Mutating a nanobody against a Moorena SPOR domain-containing protein

The target is a SPOR domain-containing protein from Moorena.

Target sequence: MMYSERLHPWVVIRLLPKMQRTVVARFRNRSDAEGHLWALKRLMPDGQFVIVFDVGNLDLGNPMDQES

Starting nanobody, numbered sequentially: EVQLVESGGGLVQAGDSLRLSCTASGRSLSDYIVAWFRQAPGKEREFVSVIIVKYSVSDYADSVRGRFSISADSAKNTVYLQMNSLKPEDTAVYYCAVAELRYDGNLRSPSSYDHWGQGTQVTVSS

Modelled complex:
């Protein structure tokens, strides 16, 4: 678990076909994530973006644990 | 009021790079949506790139995606357009323009932008 992920737990994610996702950016404050999300939707209205709260426990495009 | 000054244009050969600058005075570019447009002789102004400076989110016209990069330096109140792998068809006068942050219309349309610089010429020879 990366120290920076605990400091920046507000994650903006782009949702892609076939249940894929890409981390766009991480923020310390929810308000900064919300502003970034707003801007993404303004420039890319056909994209699907969401905010999640993650302190490093979610597998957001990288394996966290190879032994479930 | 806001005033915009473009710089960095010039005559280059195909494949070269140039970096354009758009420096603002009067107001912070963080209050604006900032775009680059270009106009070749006999053509209409064409969208090139846009950045929402406050949130560091950007987009590009398909014709320049992967070759051009837009960025901002808030300390210098300046937006940059890095133009790589230039082609003769990139020859144009390049303009920076701003729209209010809360503007809700089409950001690829020149009519959406309230303030414009005077432009800087970019000429790419083959």
């Amino acid at each position: 678990m990366m120290y920076s992920e605990r400091l920046h737990p507000w994650v903006v994610i782009r949702l892609l076909p076939k249940m894929q996702r890409t981390v766009v950016a991480r923020f310390r404050n929810r308000s900064d994530a919300e502003g970034h999300l707003w801007a993404l939707k303004r420039l890319m209205p056909d994209g699907q973006f969401v905010i999640v709260f993650d302190v490093g426990n979610l597998d957001l495009g990288n394996p966290m644990d190879q032994e479930s | 009021e806001v005033q915009l000054v473009e710089s960095g244009g010039g005559l280059v050969q195909a494949g070269d790079s140039l970096r354009l600058s758009c420096t603002a005075s009067g107001r912070s570019l963080s209050d604006y949506i900032v775009a680059w447009f270009r106009q070749a002789p006999g053509k209409e102004r064409e969208f090139v790139s846009v950045i929402i400076v406050k949130y560091s989110v950007s987009d590009y016209a398909d014709s320049v995606r992967g070759r051009f990069s837009i960025s901002a330096d808030s300390a210098k109140n300046t937006v940059y357009l890095q133009m790589n792998s230039l082609k003769p068809e990139d020859t144009a006068v390049y303009y920076c323009a701003v729209a209010e942050l809360r503007y809700d219309g089409n950001l690829r349309s020149p009519s959406s932008y309230d303030h414009w610089g005077q432009g800087t010429q970019v000429t790419v020879s083959s």

All structures described here, and all gains and losses in binding, are computational estimates rather than measurements.

The first step gives the nanobody glutamine in place of Tyr55, tyrosine in place of Leu101 and glutamate in place of Gly105, and is predicted to weaken binding greatly. In the starting design, our baseline, Tyr55 in CDR2 lies against Gly35, His36, Trp38 and Ala39 of a target helix. In CDR3, Leu101 touches the target's Trp38, and the Gly105 backbone hydrogen-bonds to its Arg42. The variant has no reliable pose, and any of the three mutations could be responsible.

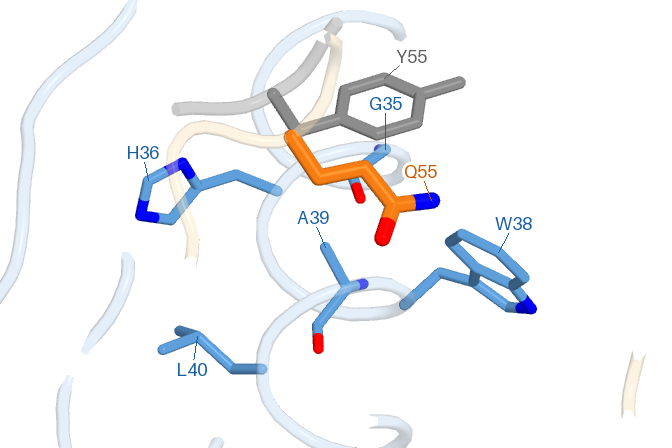
Glutamine in place of Tyr55, overlaid on the baseline pose near His36, Trp38 and Ala39, with the old side chain gray, the new one orange and target residues blue. In every panel, a dashed line is a polar contact in that particular model; the discussion ignores those that don't recur across predictions.

Next come phenylalanine in place of Tyr55 and isoleucine in place of Val57, a pair expected to make a much weaker binder. Val57 normally nestles among the target's His36, Ala39, Leu40 and Leu43. Removing a hydroxyl and adding a single carbon look like mild changes, yet the model can no longer place the nanobody with confidence. The old contacts do not explain such a large effect.

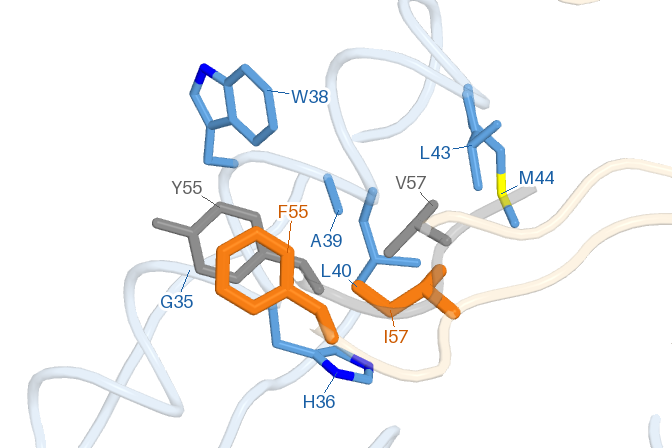
Phenylalanine at 55 and isoleucine at 57, with the target's His36, Trp38, Ala39, Leu40 and Leu43.

Valine in place of Ile52, arginine in place of Val57 and glutamate in place of Tyr103 are together computed to be highly unfavorable. Ile52 in CDR2 had covered the target's Trp38, Ala39 and Leu43, while the Tyr103 backbone bonded to Arg42. No dependable pose emerges. Trimming one hydrophobic side chain and putting a charge on another plausibly spoils the fit to this greasy part of the helix.

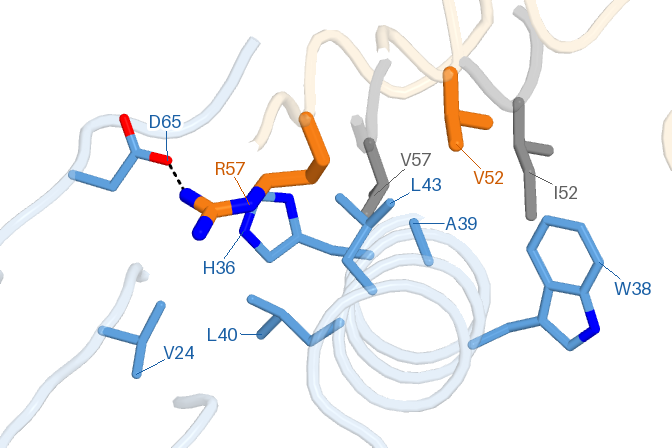
Valine at 52 and arginine at 57, near the target's Trp38, Ala39, Leu40 and Leu43.

With tryptophan in place of Asp104 and glutamine in place of Gly105, the nanobody is predicted to bind far more weakly. Asp104 only grazed the target's Arg42, but Gly105 made a backbone hydrogen bond to it. The binding position is now uncertain. Glycine allows backbone angles that other residues resist, so the loop may lose its shape, though the bulky tryptophan is also a suspect.

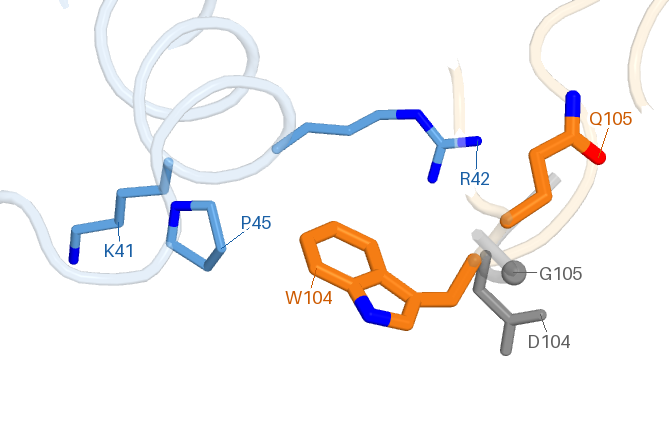
Tryptophan at 104 and glutamine at 105, beside the target's Lys41, Arg42 and Pro45.

Lysine in place of Tyr103 and proline in place of Leu107 are expected to enhance affinity. Lys103 keeps the backbone bond to the target's Arg42, while Pro107 rests on Leu43 where the leucine had rested on Arg42. Elsewhere, the nanobody's Ile33 and Ile52 gain contact with Arg42, Ile52 leaves Trp38, and Asp59 moves from Leu43 to Met44. Proline may stiffen CDR3 helpfully, but the two effects cannot be separated. Both mutations enter the baseline.

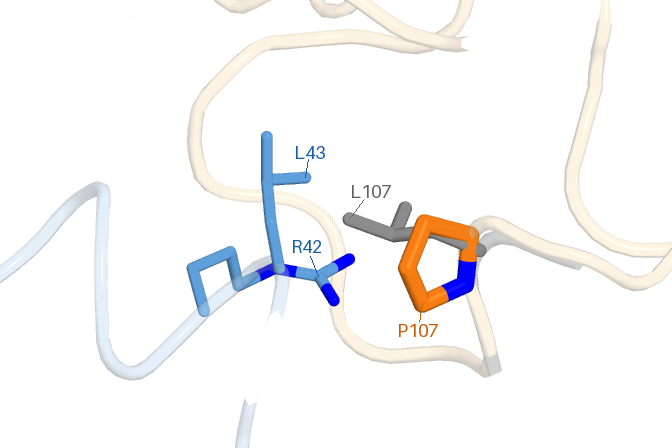
Proline in place of Leu107 by the target's Arg42 and Leu43, with the old binder overlaid on the new pose.

The following step puts serine in place of Ala99 and leucine in place of Pro107, and is computed to be unfavorable. Neither alanine nor serine at 99, in CDR3, makes a lasting target contact here. Leu107 returns from the target's Leu43 to Arg42, the nanobody's Asp59 regains Leu43, and Ile33 loses Arg42. Part of the previous rearrangement is thus undone, which may account for the decline.

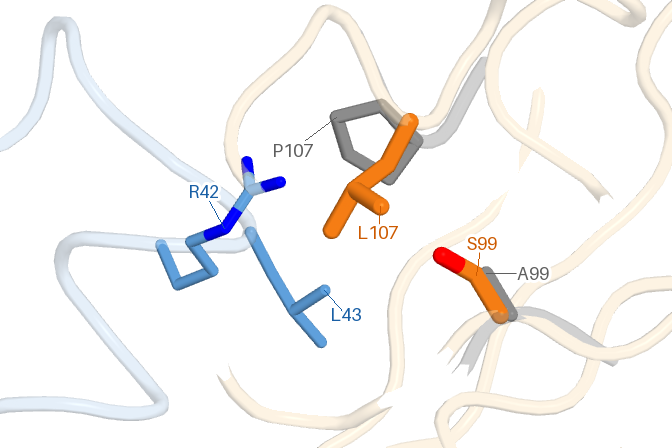
Serine at 99 and leucine at 107, with the target's Arg42 and Leu43.

Tyrosine in place of both Val50 and Ser56 is expected to reduce affinity sharply. In the baseline these CDR2 residues are small, with Val50 meeting the target's Leu43 and Ser56 just brushing His36. The variant finds no convincing pose, perhaps because there is too little room for one or both rings.

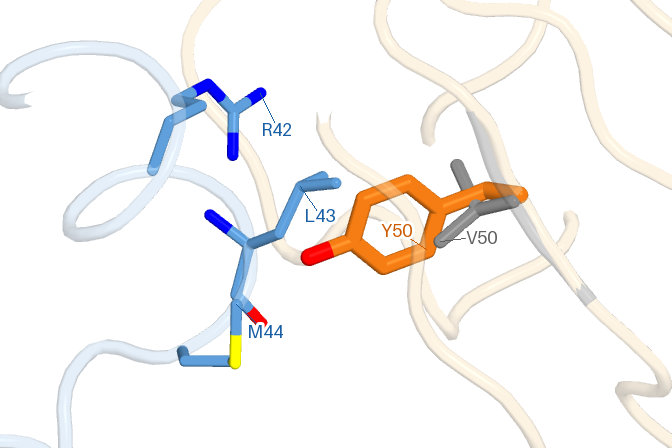
Tyrosine in place of Val50, overlaid on the baseline pose near the target's Arg42, Leu43 and Met44.

A design with leucine in place of both Ile52 and Pro107 is predicted to bind much more weakly. Leu52 still reaches the target's Ala39 and Leu43 but loses Arg42, and Leu107 trades Leu43 for Arg42. Ile33, Asp59 and Leu101 of the nanobody also lose their respective contacts with Arg42, Met44 and Trp38. Leucine and isoleucine differ only in where they branch, so shape may matter at 52, although the proline is lost too.

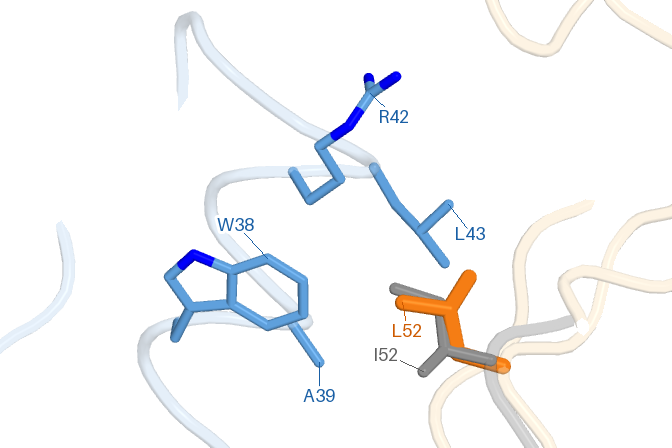
Leucine in place of Ile52, among the target's Trp38, Ala39, Arg42 and Leu43.

Threonine in place of Ile52, leucine in place of Val57 and serine in place of Gly105 are predicted to weaken binding severely. No trustworthy complex results. The mutations disturb both hydrophobic residues over the target's Ala39 and Leu43, along with the glycine that bonds to Arg42. Threonine branches like isoleucine but is shorter and polar, probably a poor match for that surface.

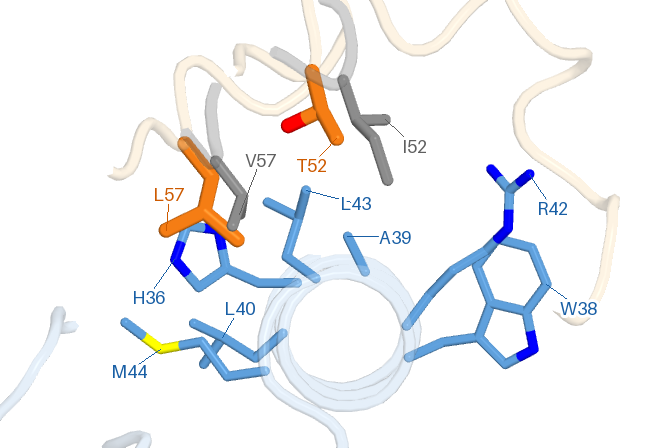
Threonine at 52 and leucine at 57, near the target's Ala39, Leu40, Arg42 and Leu43.

Combining tyrosine in place of Val50 with phenylalanine in place of Tyr55 is computed to be very unfavorable. The baseline has Val50 against the target's Leu43 and Tyr55 against Gly35, Trp38 and Ala39, with a backbone bond to His36. The variant's placement is unresolved, as it was when each mutation appeared with another partner. Phenylalanine could in principle keep the tyrosine's contacts, so crowding at 50 is the simpler guess.

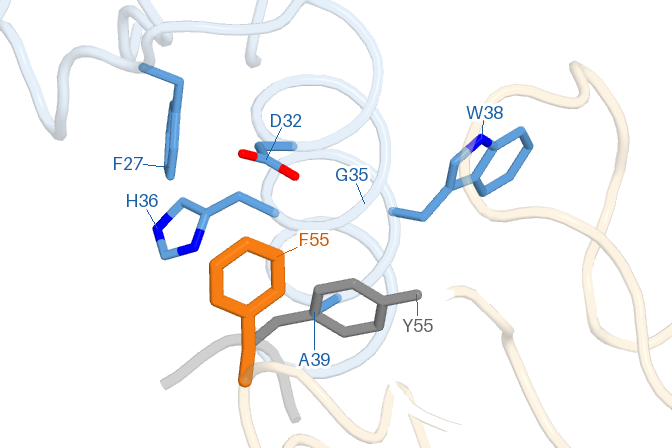
Phenylalanine in place of Tyr55, with the target's Gly35, His36, Trp38 and Ala39.

Histidine in place of Ser56, isoleucine in place of Val57 and serine in place of Pro107 give what is expected to be a far weaker binder. Ile57 touches the same target residues as valine did, while His56 loses the serine's faint contact with His36. Ser107 only skims Arg42 and Leu43. The clearest loss is the proline's nonpolar contact with Leu43, though the other mutations may contribute.

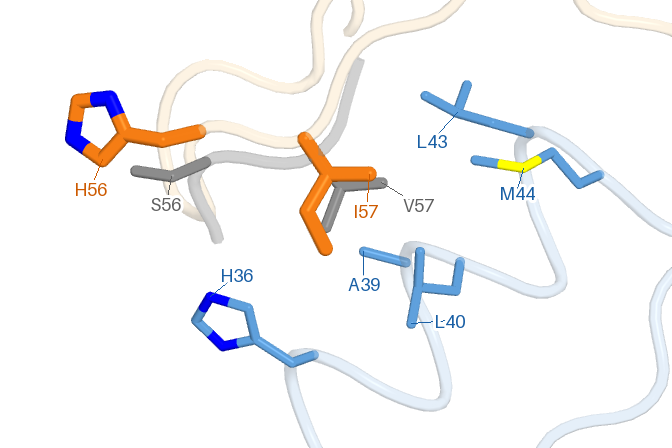
Histidine at 56 and isoleucine at 57, beside the target's His36, Ala39, Leu40 and Leu43.

With threonine in place of Val50 and arginine in place of Tyr55, affinity is expected to fall. Thr50, about the size of valine, still meets the target's Leu43. Arg55 retains Gly35 and Ala39 but gives up Trp38 and the backbone bond to His36. A flexible, charged side chain seems to cover the helix less well than the ring, and the new hydroxyl beside Leu43 may add a cost.

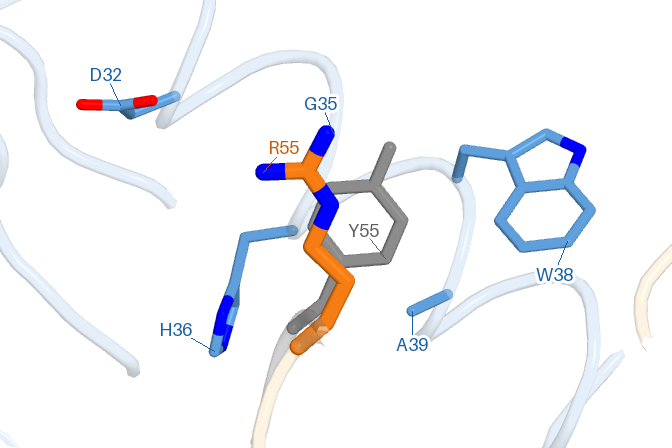
Arginine in place of Tyr55, near the target's Gly35, His36, Trp38 and Ala39.

Another step places lysine at Tyr55, alanine at Ser56 and glycine at Pro107, and is computed to be strongly unfavorable. The model settles on no clear arrangement. The ring that lay against the target's Trp38 is gone, as is the one against Leu43, and swapping proline for glycine probably loosens CDR3.

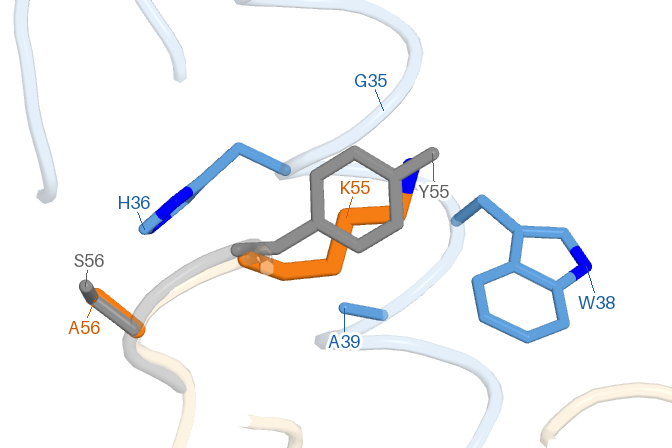
Lysine at 55 and alanine at 56, overlaid on the baseline pose by the target's Gly35, His36, Trp38 and Ala39.

Phenylalanine in place of Val50 and threonine in place of Pro107 are predicted to weaken binding substantially. Both original residues leaned on the target's Leu43. The nanobody now docks differently, with Phe50 against the target's own Val50 and Thr107 scarcely reaching that residue. As with tyrosine, a ring at the nanobody's position 50 may be too large for the original site.

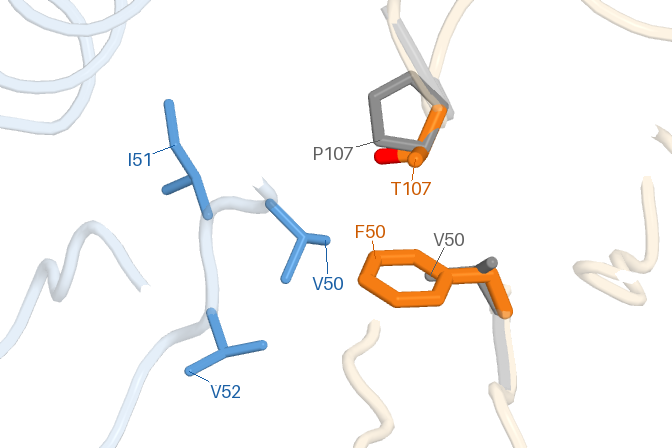
Phenylalanine at 50 and threonine at 107 by the target's Val50, Ile51 and Val52, with the old binder overlaid on the new pose.

Serine in place of Val57 and threonine in place of Gly105 yield a nanobody expected to bind much more weakly. It has no well-defined pose. Serine offers little nonpolar surface to the target's Ala39, Leu40 and Leu43, and branched threonine may distort the backbone that bonded to Arg42.

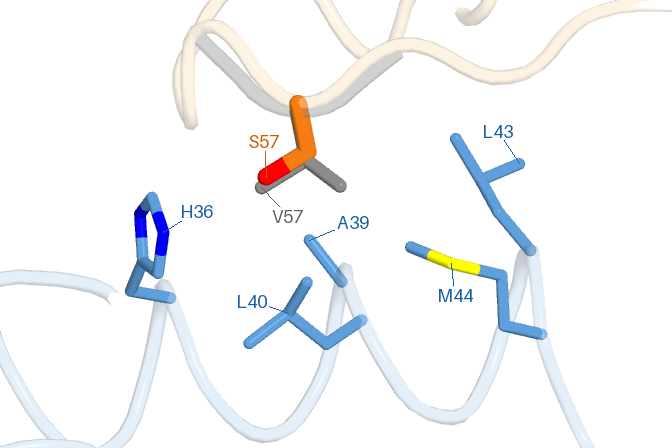
Serine in place of Val57, overlaid on the baseline pose near the target's His36, Ala39, Leu40 and Leu43.

Isoleucine in place of Tyr55, serine in place of Ala99 and leucine in place of Pro107 are predicted to strengthen binding. The pose shifts. Ile55 leaves the target's Gly35, Trp38 and Ala39 to sit between Ala25 and Phe27 on a strand and His36 and Leu40 on the helix. Ser99 now hydrogen-bonds to Arg42, and Leu107 touches both Arg42 and Leu43. The nanobody's Lys54 gains a salt bridge to Asp32, Ile33 moves from Arg42 to Ala39, Ile52 moves from Arg42 to Leu40, and Val50 lets go of Leu43.

The same mutations at 99 and 107 were computed to be unfavorable on their own, so Ile55 makes the difference in this setting. Its branched, nonpolar side chain appears to suit the space between strand and helix, and the shift may be what gives Ser99 a partner. All three mutations join the baseline.

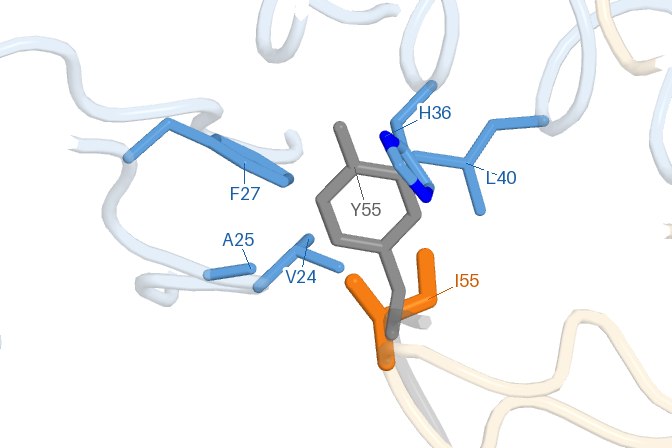
Isoleucine in place of Tyr55 among the target's Ala25, Phe27, His36 and Leu40, with the old binder overlaid on the new pose.

Valine in place of Ile55 with alanine in place of Ser99 is expected to reduce affinity steeply. Val55 keeps the target's Ala25 and His36 and picks up Val24, but no longer reaches Phe27 or Leu40. Alanine lacks the hydroxyl that bonded to Arg42, and the salt bridge from the nanobody's Lys54 to Asp32 disappears. Each mutation removes only one heavy atom, and either or both may matter.

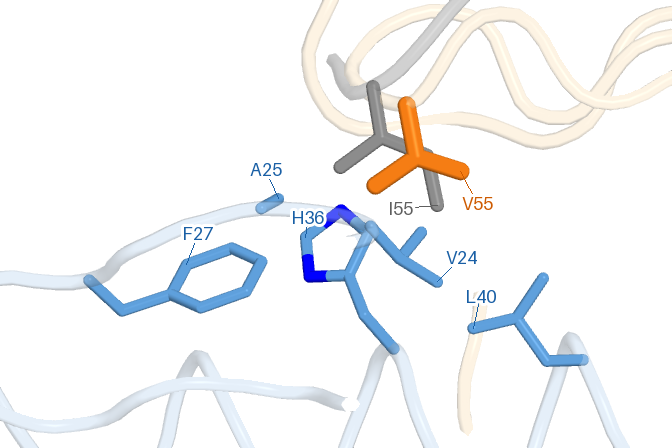
Valine in place of Ile55, with the target's Val24, Ala25, Phe27, His36 and Leu40.

Serine in place of Arg102, glutamate in place of Asp104 and lysine in place of Leu107 are computed to be deeply unfavorable. Arg102 had hydrogen-bonded to the side chain and backbone of the target's Ser31 and lain against Gly35, whereas the short serine merely grazes Arg42. Glu104 loses the aspartate's backbone bond to Arg42, and Lys107 hardly meets Arg42 or Leu43. The nanobody's Val50 regains Leu43, but the links from Ile33 to Ala39, Lys54 to Asp32 and Ser99 to Arg42 all go, suggesting a general loosening.

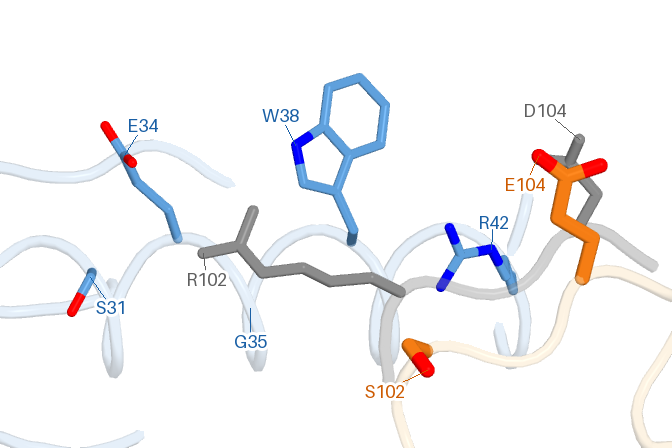
Serine at 102 and glutamate at 104, near the target's Ser31, Gly35, Trp38 and Arg42.

The best design overall differs from the start by isoleucine in place of Tyr55, serine in place of Ala99 and lysine in place of Tyr103. It is predicted to bind far more tightly than the starting nanobody, with a confidently modelled interface.

Final sequence: EVQLVESGGGLVQAGDSLRLSCTASGRSLSDYIVAWFRQAPGKEREFVSVIIVKISVSDYADSVRGRFSISADSAKNTVYLQMNSLKPEDTAVYYCAVSELRKDGNLRSPSSYDHWGQGTQVTVSS

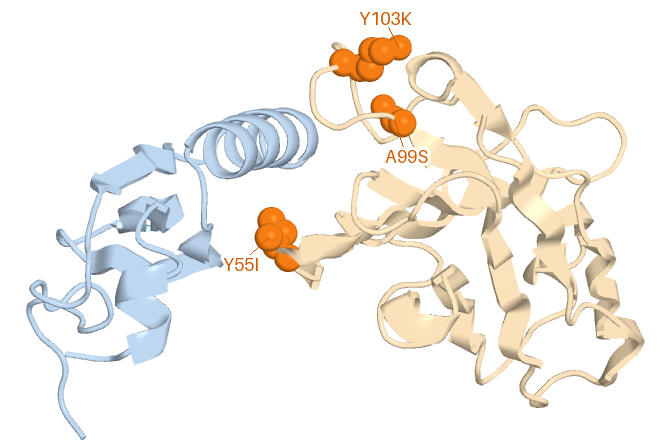
The final complex, with the target pale blue, the binder pale orange and the side chains that differ from the start as orange spheres.

For this target, the predictions favor a binder that covers the helix from Ser31 to Leu43 and reaches the neighboring strand. On the nonpolar side they favor medium-sized aliphatic residues: isoleucine at 55 against the target's Ala25, Phe27, His36 and Leu40, with Ile33, Ile52, Val57, Leu101 and Leu107 along the helix. On the polar side, the target's Arg42 is the hub, bonding to the nanobody's Ser99 and to its CDR3 backbone at 100, 101 and 103 to 105. Long, basic side chains at 54 and 102 reach the target's Asp32 and Ser31.

The predictions disfavor aromatic rings at 50, charged residues at 55, polar residues or glycine at 107, and replacing Ile52, Val57 or Gly105, even conservatively. These mutations were always tested alongside others, so each warning describes a pattern rather than an isolated effect.